# Side-chain swaps in a minibinder against a HicB family antitoxin

Target, a type II toxin-antitoxin system HicB family antitoxin from Fructilactobacillus: MAEKILVYPVILKQEAHDVFVTIPDIDGGYTQGDNVEDAIRMAQDAMGNLLEDVDGKDYPQASNPNDLKLQDDENLVYVAINIDDFKRRYSKTVRTNVTIPKALKEKAKQEHINLSRVLTDALYEVMR

Starting binder, 90 residues: MEEEEGLSEEERERRRREREEEERRERRWENFLINARRYLRRGIRREGLDEEEARRLLEEARERIDEPVKDVAQEFFRRVAEIKRRARRR

Structure prediction before any mutation:
């Protein structure tokens, strides 16, 4: 059974002390790494986090690298992610009720924060 | 309401494209904030990033919602990196 591997061009901009990451085909696909290796890992994390809720036909089409304009301090690399493997970490979700301070809930709603995603990420952080 | 009736097919398509672009812009902001929060948590836990300063940077970024997300994101990450470098020198 074949798993879905997504591959996107990623632009790495070398700065004085770190690497800025742009994933042009993914809305909000910006992050940073301490070096090229870390930047590639951060790009994979961003791809997974931003594509986990996308249906299989709605994944963004990868740009042709020849259509991307690179500056002198930029390099292009392909970054792959096994999106089915990433999604399985969230399989079999269940409904759970939590109680949080009213002011915090209202502020989170005003800021468009996805509470379920925040809770899931926090639990993974604590349990790792 | 009557302004949308009688519109040419080209004008209706233009308005649809505008709505779709605004939705993409909103998604770009939501996604940037998700990634930024995760990046800050890593810095606080692993690299001695000051929590109050990190909160301030995130709030400042949110106040710039009417600017291009890429520009806000690049400045945000640059400032976080500067703060981390100062923490390392102490």
């Amino acid at each position: 059974m074949a798993e879905k591997i997504l591959v996107y061009p990623v632009i790495l901009k070398q700065e004085a002390h770190d690497v800025f990451v742009t994933i042009p085909d993914i809305d909000g696909g910006y992050t940073q790494g301490d070096n090229v290796e870390d930047a590639i890992r951060m790009a994979q994390d961003a791809m997974g986090n931003l594509l986990e809720d996308v249906d299989g036909k709605d994944y963004p089409q990868a740009s042709n690298p020849n259509d991307l304009k690179l500056q002198d301090d930029e390099n292009l690399v392909y970054v792959a992610i096994n999106i089915d493997d990433f999604k399985r970490r969230y399989s079999k979700t269940v409904r759970t009720n939590v109680t949080i301070p009213k002011a915090l809930k209202e502020k989170a709603k005003q800021e468009h924060i996805n509470l379920s995603r925040v809770l899931t990420d926090a639990l993974y952080e604590v349990m790792r | 309401m009557e302004e949308e009736e009688g519109l040419s097919e080209e004008e209706r398509e233009r308005r649809r494209r505008e709505r779709e672009e605004e939705e993409r812009r909103e998604r770009r902001w939501e996604n940037f904030l998700i990634n930024a929060r995760r990046y800050l948590r890593r810095g606080i836990r692993r690299e001695g990033l000051d929590e109050e300063e990190a909160r301030r940077l995130l709030e400042e970024a949110r106040e710039r919602i009417d600017e291009p997300v890429k520009d806000v994101a690049q400045e945000f990450f640059r400032r976080v990196a500067e703060i981390k470098r100062r923490a390392r020198r102490r």

The site spans a strand surface (target F20, Y30, T31 and Q32), nearby loops, and helices carrying target N49, L50 and R117 to E125. The binder approaches mainly with helices 1 and 3. All structures and binding outcomes here are computed, and none has been tested experimentally. Each mutant is built on the running best, initially the starting binder, and swaps always refer to binder residues.

## The target's D27 loop and strand surface

R28->K/A81->P/R88->A against the running best is a predicted tie. Binder K28 still touches target D27 but lacks arginine's salt bridge, and P81 rests on target D18. The pose shifts without an evident net cost.

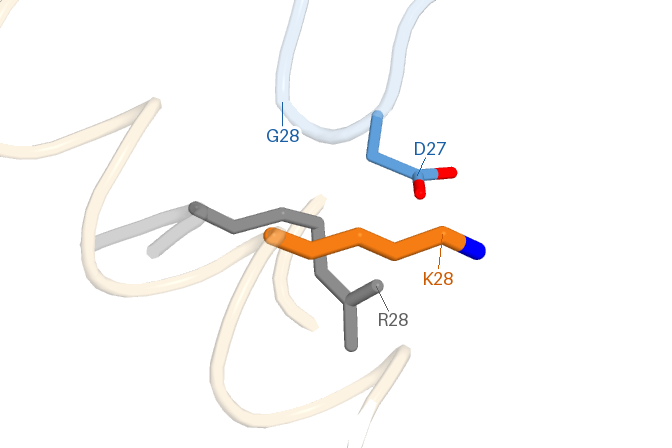
R28->K beside target D27 and G28, with the old side chain gray, the new one orange and target residues blue. These views use one predicted model apiece and draw its polar contacts as dashes; the discussion ignores those that don't recur across predictions.

By the model's reckoning, R28->Y/N31->H/Q74->F/F77->T is a far weaker binder, with no reliable pose. The swaps replace binder N31, which hydrogen-bonds to the target D27 backbone, and F77, whose ring covers the strand surface. Either loss could contribute.

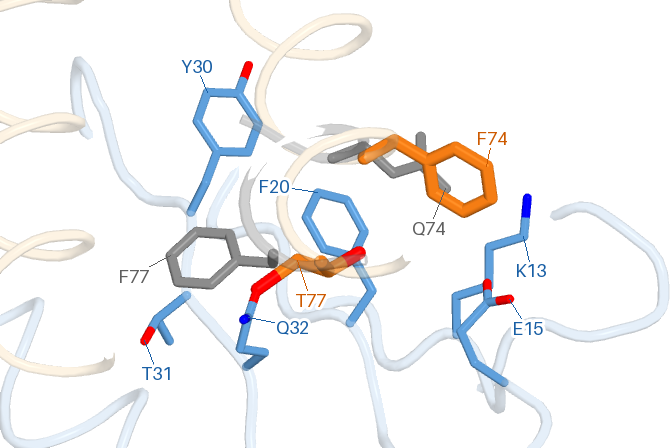
F77->T and Q74->F near target E15, F20, Y30 and Q32.

Predicted binding after E26->R/I34->Y/Q74->K is stronger, and this becomes the running best. Binder Y34 keeps isoleucine's contact with target R117 and also reaches N49. Binder K74 gives up a hydrogen bond to target E15 and lies against K13 and F20, despite K13's like charge. Binder R26 has no steady partner yet. Broader packing may explain the gain, but no swap is isolated.

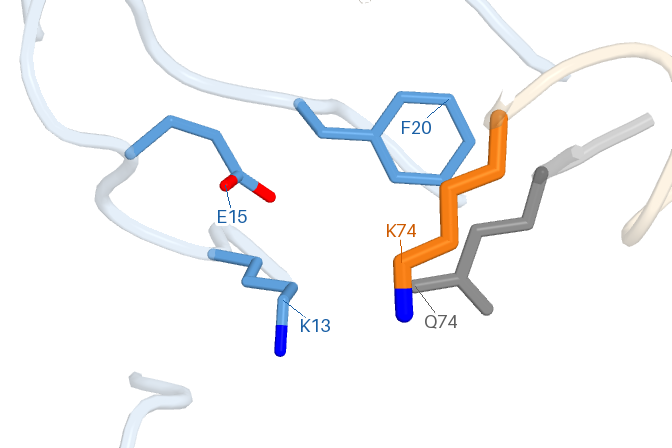
Q74->K with target K13, E15 and F20.

Relative to the new running best, E51->H/F77->H/K84->N sharply lowers predicted affinity. Binder H51 gains packing on target R128, but N84 loses the salt bridge to target D34. Binder H77 hydrogen-bonds to the target Y30 backbone while giving up packing on F20 and Y30, suggesting that a smaller, polar ring suits this surface poorly.

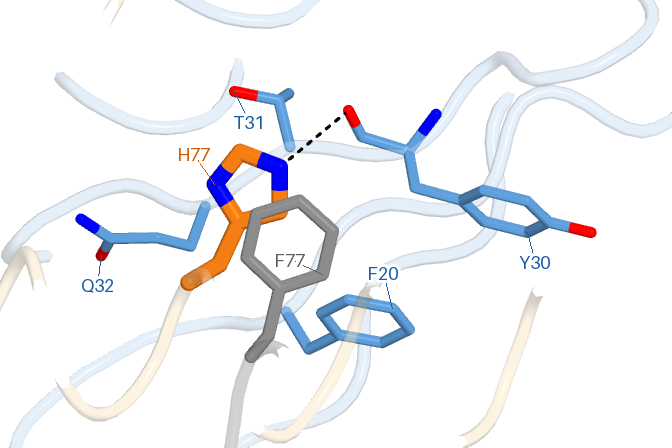
F77->H with target F20, Y30, T31 and Q32.

N31->Y/F77->T/A81->Y against the running best gives a large predicted advantage to the running best. No pose is dependable. The ring at binder position 77 is again removed, while bulky rings replace small side chains near target D27 and D18.

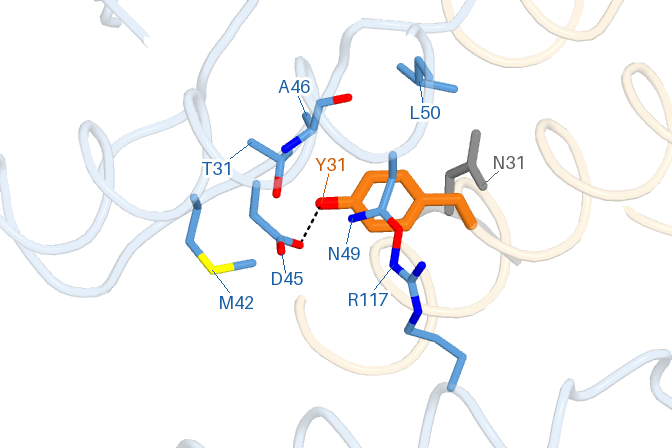
N31->Y near target N49, L50 and R117.

## The target's helices and the K13 edge

The model rates R38->K/R42->M/A73->Q a much weaker binder and cannot place it confidently. Previously, binder R38 and R42 formed salt bridges with target D45 and D38, respectively, and binder A73 sat against target Y30. Altered charge pairing or crowding could be responsible.

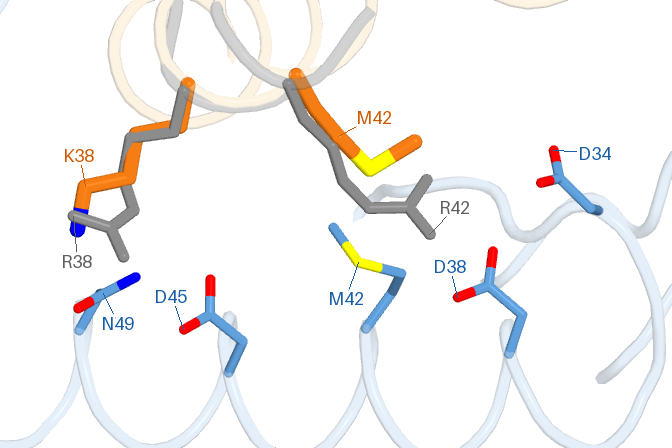
R38->K and R42->M laid onto the earlier pose, near target D38, D45 and N49.

After E30->L/K74->R, computed binding is stronger, and both swaps are carried forward. Binder L30 packs against target V118, a hydrophobic match where glutamate had no steady contact. Binder R74 keeps lysine's packing and adds a salt bridge to target E15. Both are plausible contributors.

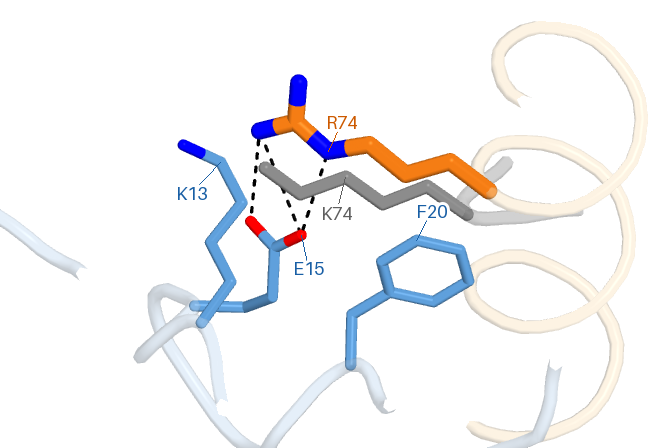
K74->R with target K13, E15 and F20, the old binder laid onto the new pose.

E23->A/E47->V/K70->E/R74->Q keeps predicted affinity near baseline. Binder A23 still touches target E111, V47 has no lasting contact, and E70 retains target Y30 but loses F20. Binder Q74 hydrogen-bonds to target E15, so a salt bridge there appears dispensable in this combination.

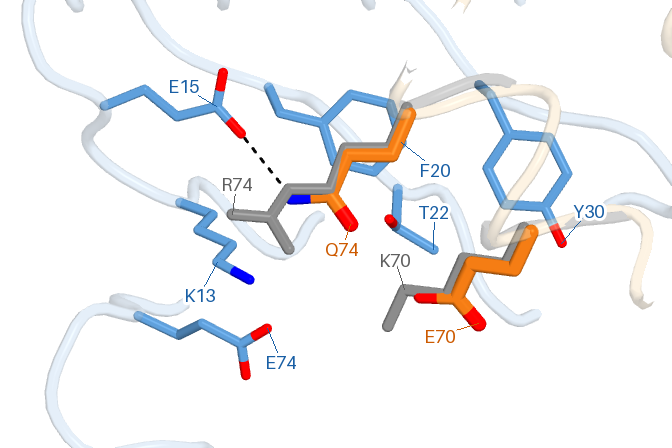
R74->Q and K70->E near target K13, E15, F20 and Y30.

For E23->Q/R26->D/L30->I/F32->N, the prediction heavily favors the running best, and the mutant's pose is uncertain. Binder R26 has by now paired with target E111, which aspartate would be expected to repel. The leucine against target V118 and the largely noncontacting binder F32 also change, so the cause is unresolved.

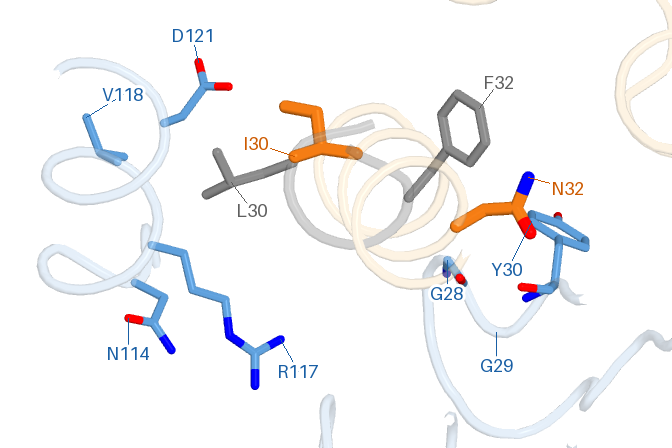
L30->I and F32->N laid onto the earlier pose, near target G28, R117 and V118.

R24->Y/R55->F/R74->E is modelled as a weaker binder. The new rings only graze target D27 and R128. Binder E74 forms a salt bridge with target K13 but brings a like charge close to E15. Satisfying E15 may matter more than pairing with K13.

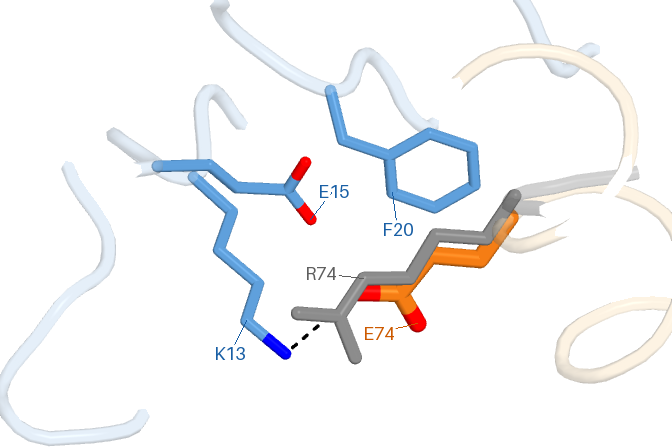
R74->E with target K13, E15 and F20.

## The target's acidic side chains

Expected binding after E23->K/R37->Y/A81->R/R88->Y is far weaker. Binder R81 gains a salt bridge to target D18, but the pose moves and the other new residues have no steady partners. Binder R37 had paired with target D121 and E125, and R88 with target D34; tyrosine cannot supply that charge.

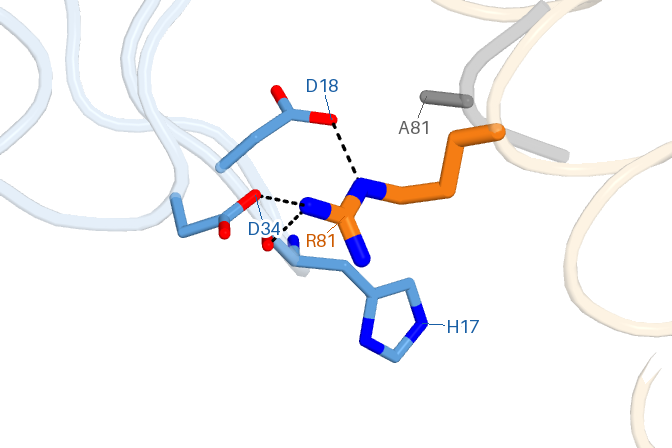
A81->R with target H17, D18 and D34, the old binder laid onto the new pose.

With the running best as the baseline, R26->Y/Y34->Q/R38->K lowers predicted affinity. Binder Y26 loses the pairing with target E111. Binder Q34 hydrogen-bonds to the target N49 backbone but lacks the ring's packing on R117 and T120, and K38 changes salt-bridge partner from target D45 to E52. The new polar contacts apparently do not compensate.

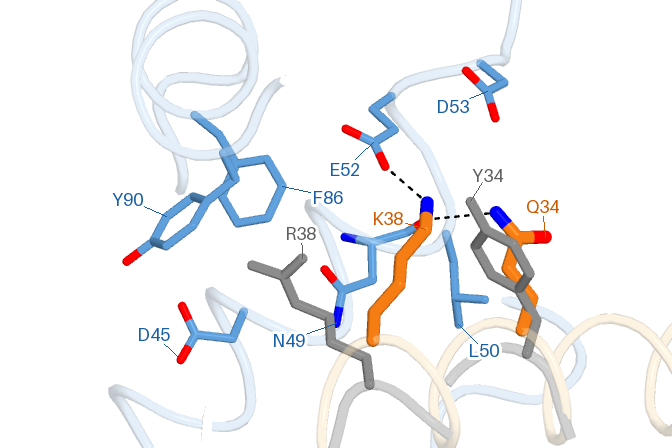
Y34->Q and R38->K near target D45, N49 and E52.

R26->L/L30->Q/R62->N against the running best is a large predicted loss. In a shifted pose, binder L26 leaves target E111, Q30 leaves target V118, and N62 lacks arginine's salt bridges to target D121 and E125. Charged and hydrophobic anchors disappear together.

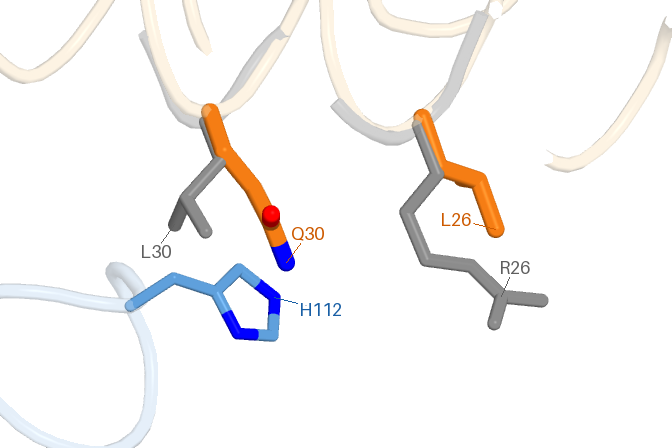
L30->Q and R26->L with target H112, the old binder laid onto the new pose.

## Around target Y30 and E111

By the model's reckoning, E23->A/K70->E binds about as well as the running best. Binder A23 maintains contact with target E111, and E70 packs on target F20 and Y30 as lysine did. Position 70 seems to contribute packing more than charge.

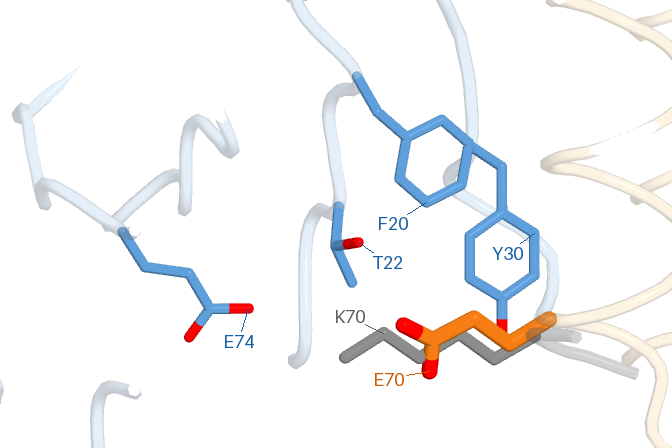
K70->E with target F20, T22, Y30 and E74.

Predicted binding after R37->I/K70->E/A73->M is much weaker. Binder I37 still touches target Y124 but cannot pair with D121 or E125, while E70 and M73 remain on target Y30. Since K70->E was tolerated before, the lost arginine or the bulkier methionine is the likelier cause.

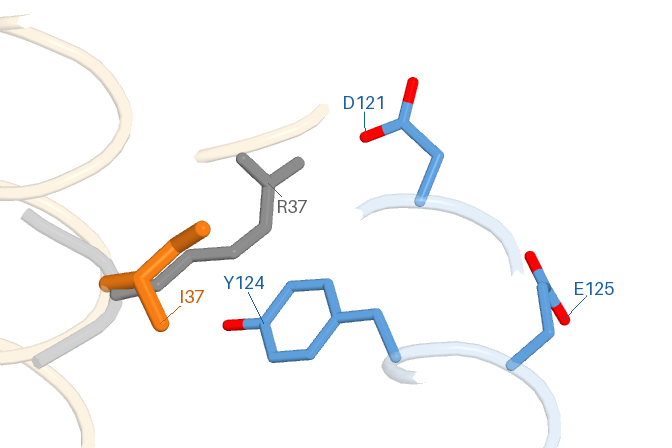
R37->I with target D121, Y124 and E125.

F32->L/A73->G/A81->I greatly lowers computed affinity and leaves no trustworthy pose. Binder A73 had packed on target Y30, whereas F32 and A81 only brushed the target. These sparse contacts explain little, although glycine could destabilize helix 3.

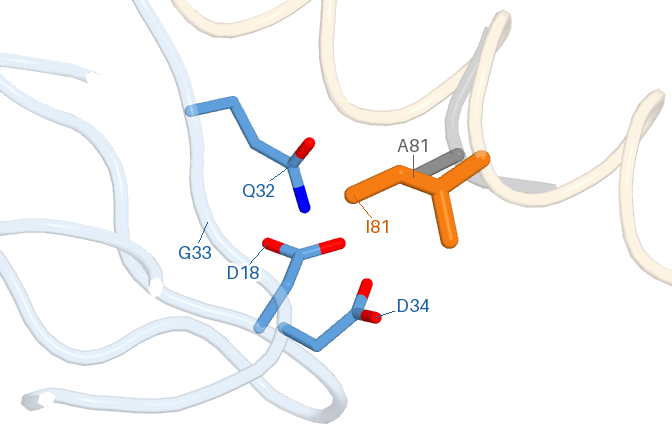
A81->I laid onto the earlier pose, near target D18, Q32 and D34.

L33->Q/N35->M/F77->Y/R88->D and the running best are roughly level in the prediction. Binder Y77 preserves aromatic packing on the strands and hydrogen-bonds to the target backbone. Binder M35 trades asparagine's hydrogen bonds for packing on target A46 and L50. Binder Q33 has no steady contact, and D88 loses the salt bridge to target D34. Gains and losses may cancel.

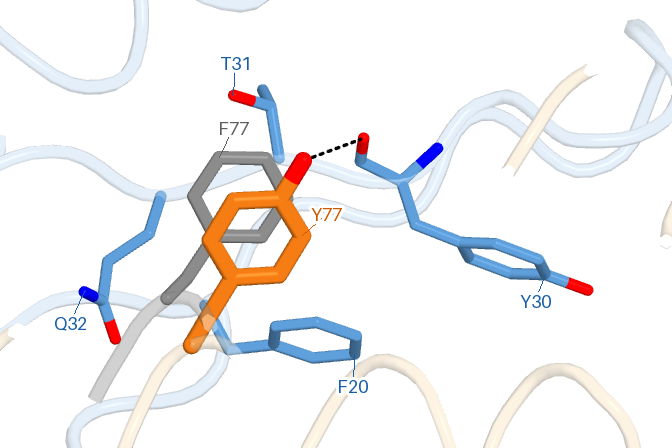
F77->Y with target F20, Y30, T31 and Q32.

The model scores E23->A/R25->H/R28->G/A81->G as a stronger binder, and it becomes the running best. Binder A23 still meets target E111, H25 makes no steady contact, and the glycines only skim the target. Elsewhere, binder R38 gains a hydrogen bond to target N49 and V69 packs on target Y30. Smaller side chains may let the helices seat better, though E23->A brought no gain in earlier combinations.

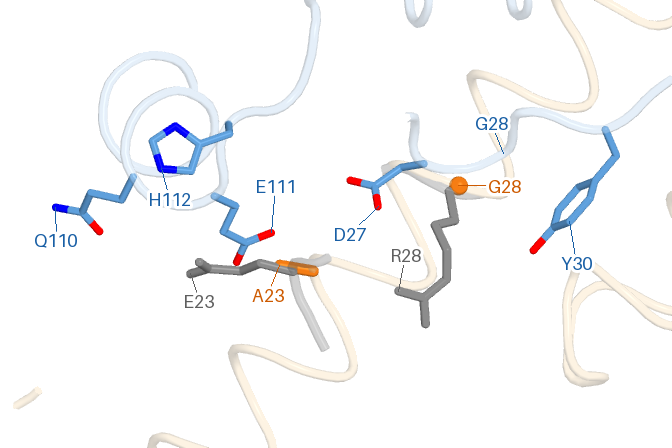
E23->A and R28->G near target D27, G28, E111 and H112.

## The assembled interface

The best design carries E23->A/R25->H/E26->R/R28->G/E30->L/I34->Y/Q74->R/A81->G. It has a confidently modelled interface and is predicted to bind far better than the start.

Final binder: MEEEEGLSEEERERRRREREEEARHRRGWLNFLYNARRYLRRGIRREGLDEEEARRLLEEARERIDEPVKDVAREFFRRVGEIKRRARRR

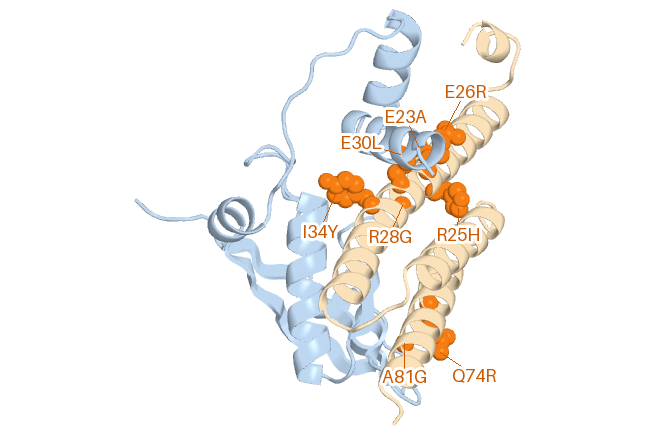
The final complex, target pale blue and binder pale orange, with side chains that differ from the start as orange spheres.

## What the predictions favor

Because swaps come in groups, these preferences are inferences. On helix 3, the predictions favor phenylalanine or tyrosine at binder position 77 over the target strands, alanine at 73 against target Y30, and a compact residue at 81. Position 74 suits arginine, or glutamine, packing on target F20 and engaging E15. Position 70 tolerates either charge.

On helix 1, they favor binder L30 against target V118, Y34 across target R117 and T120, and N31 hydrogen-bonding to the target D27 backbone. Binder arginines match the acidic patches: R26 with target E111, R37 and R62 (helix 2) with target D121 and E125, and R38 and R42 with target E52 and D45.

The changes to avoid are those that recur in predicted losses: replacing these arginines, putting threonine or histidine at binder position 77, adding bulk at 31, 73 or 81, and replacing binder F32 despite its slight contact with the target.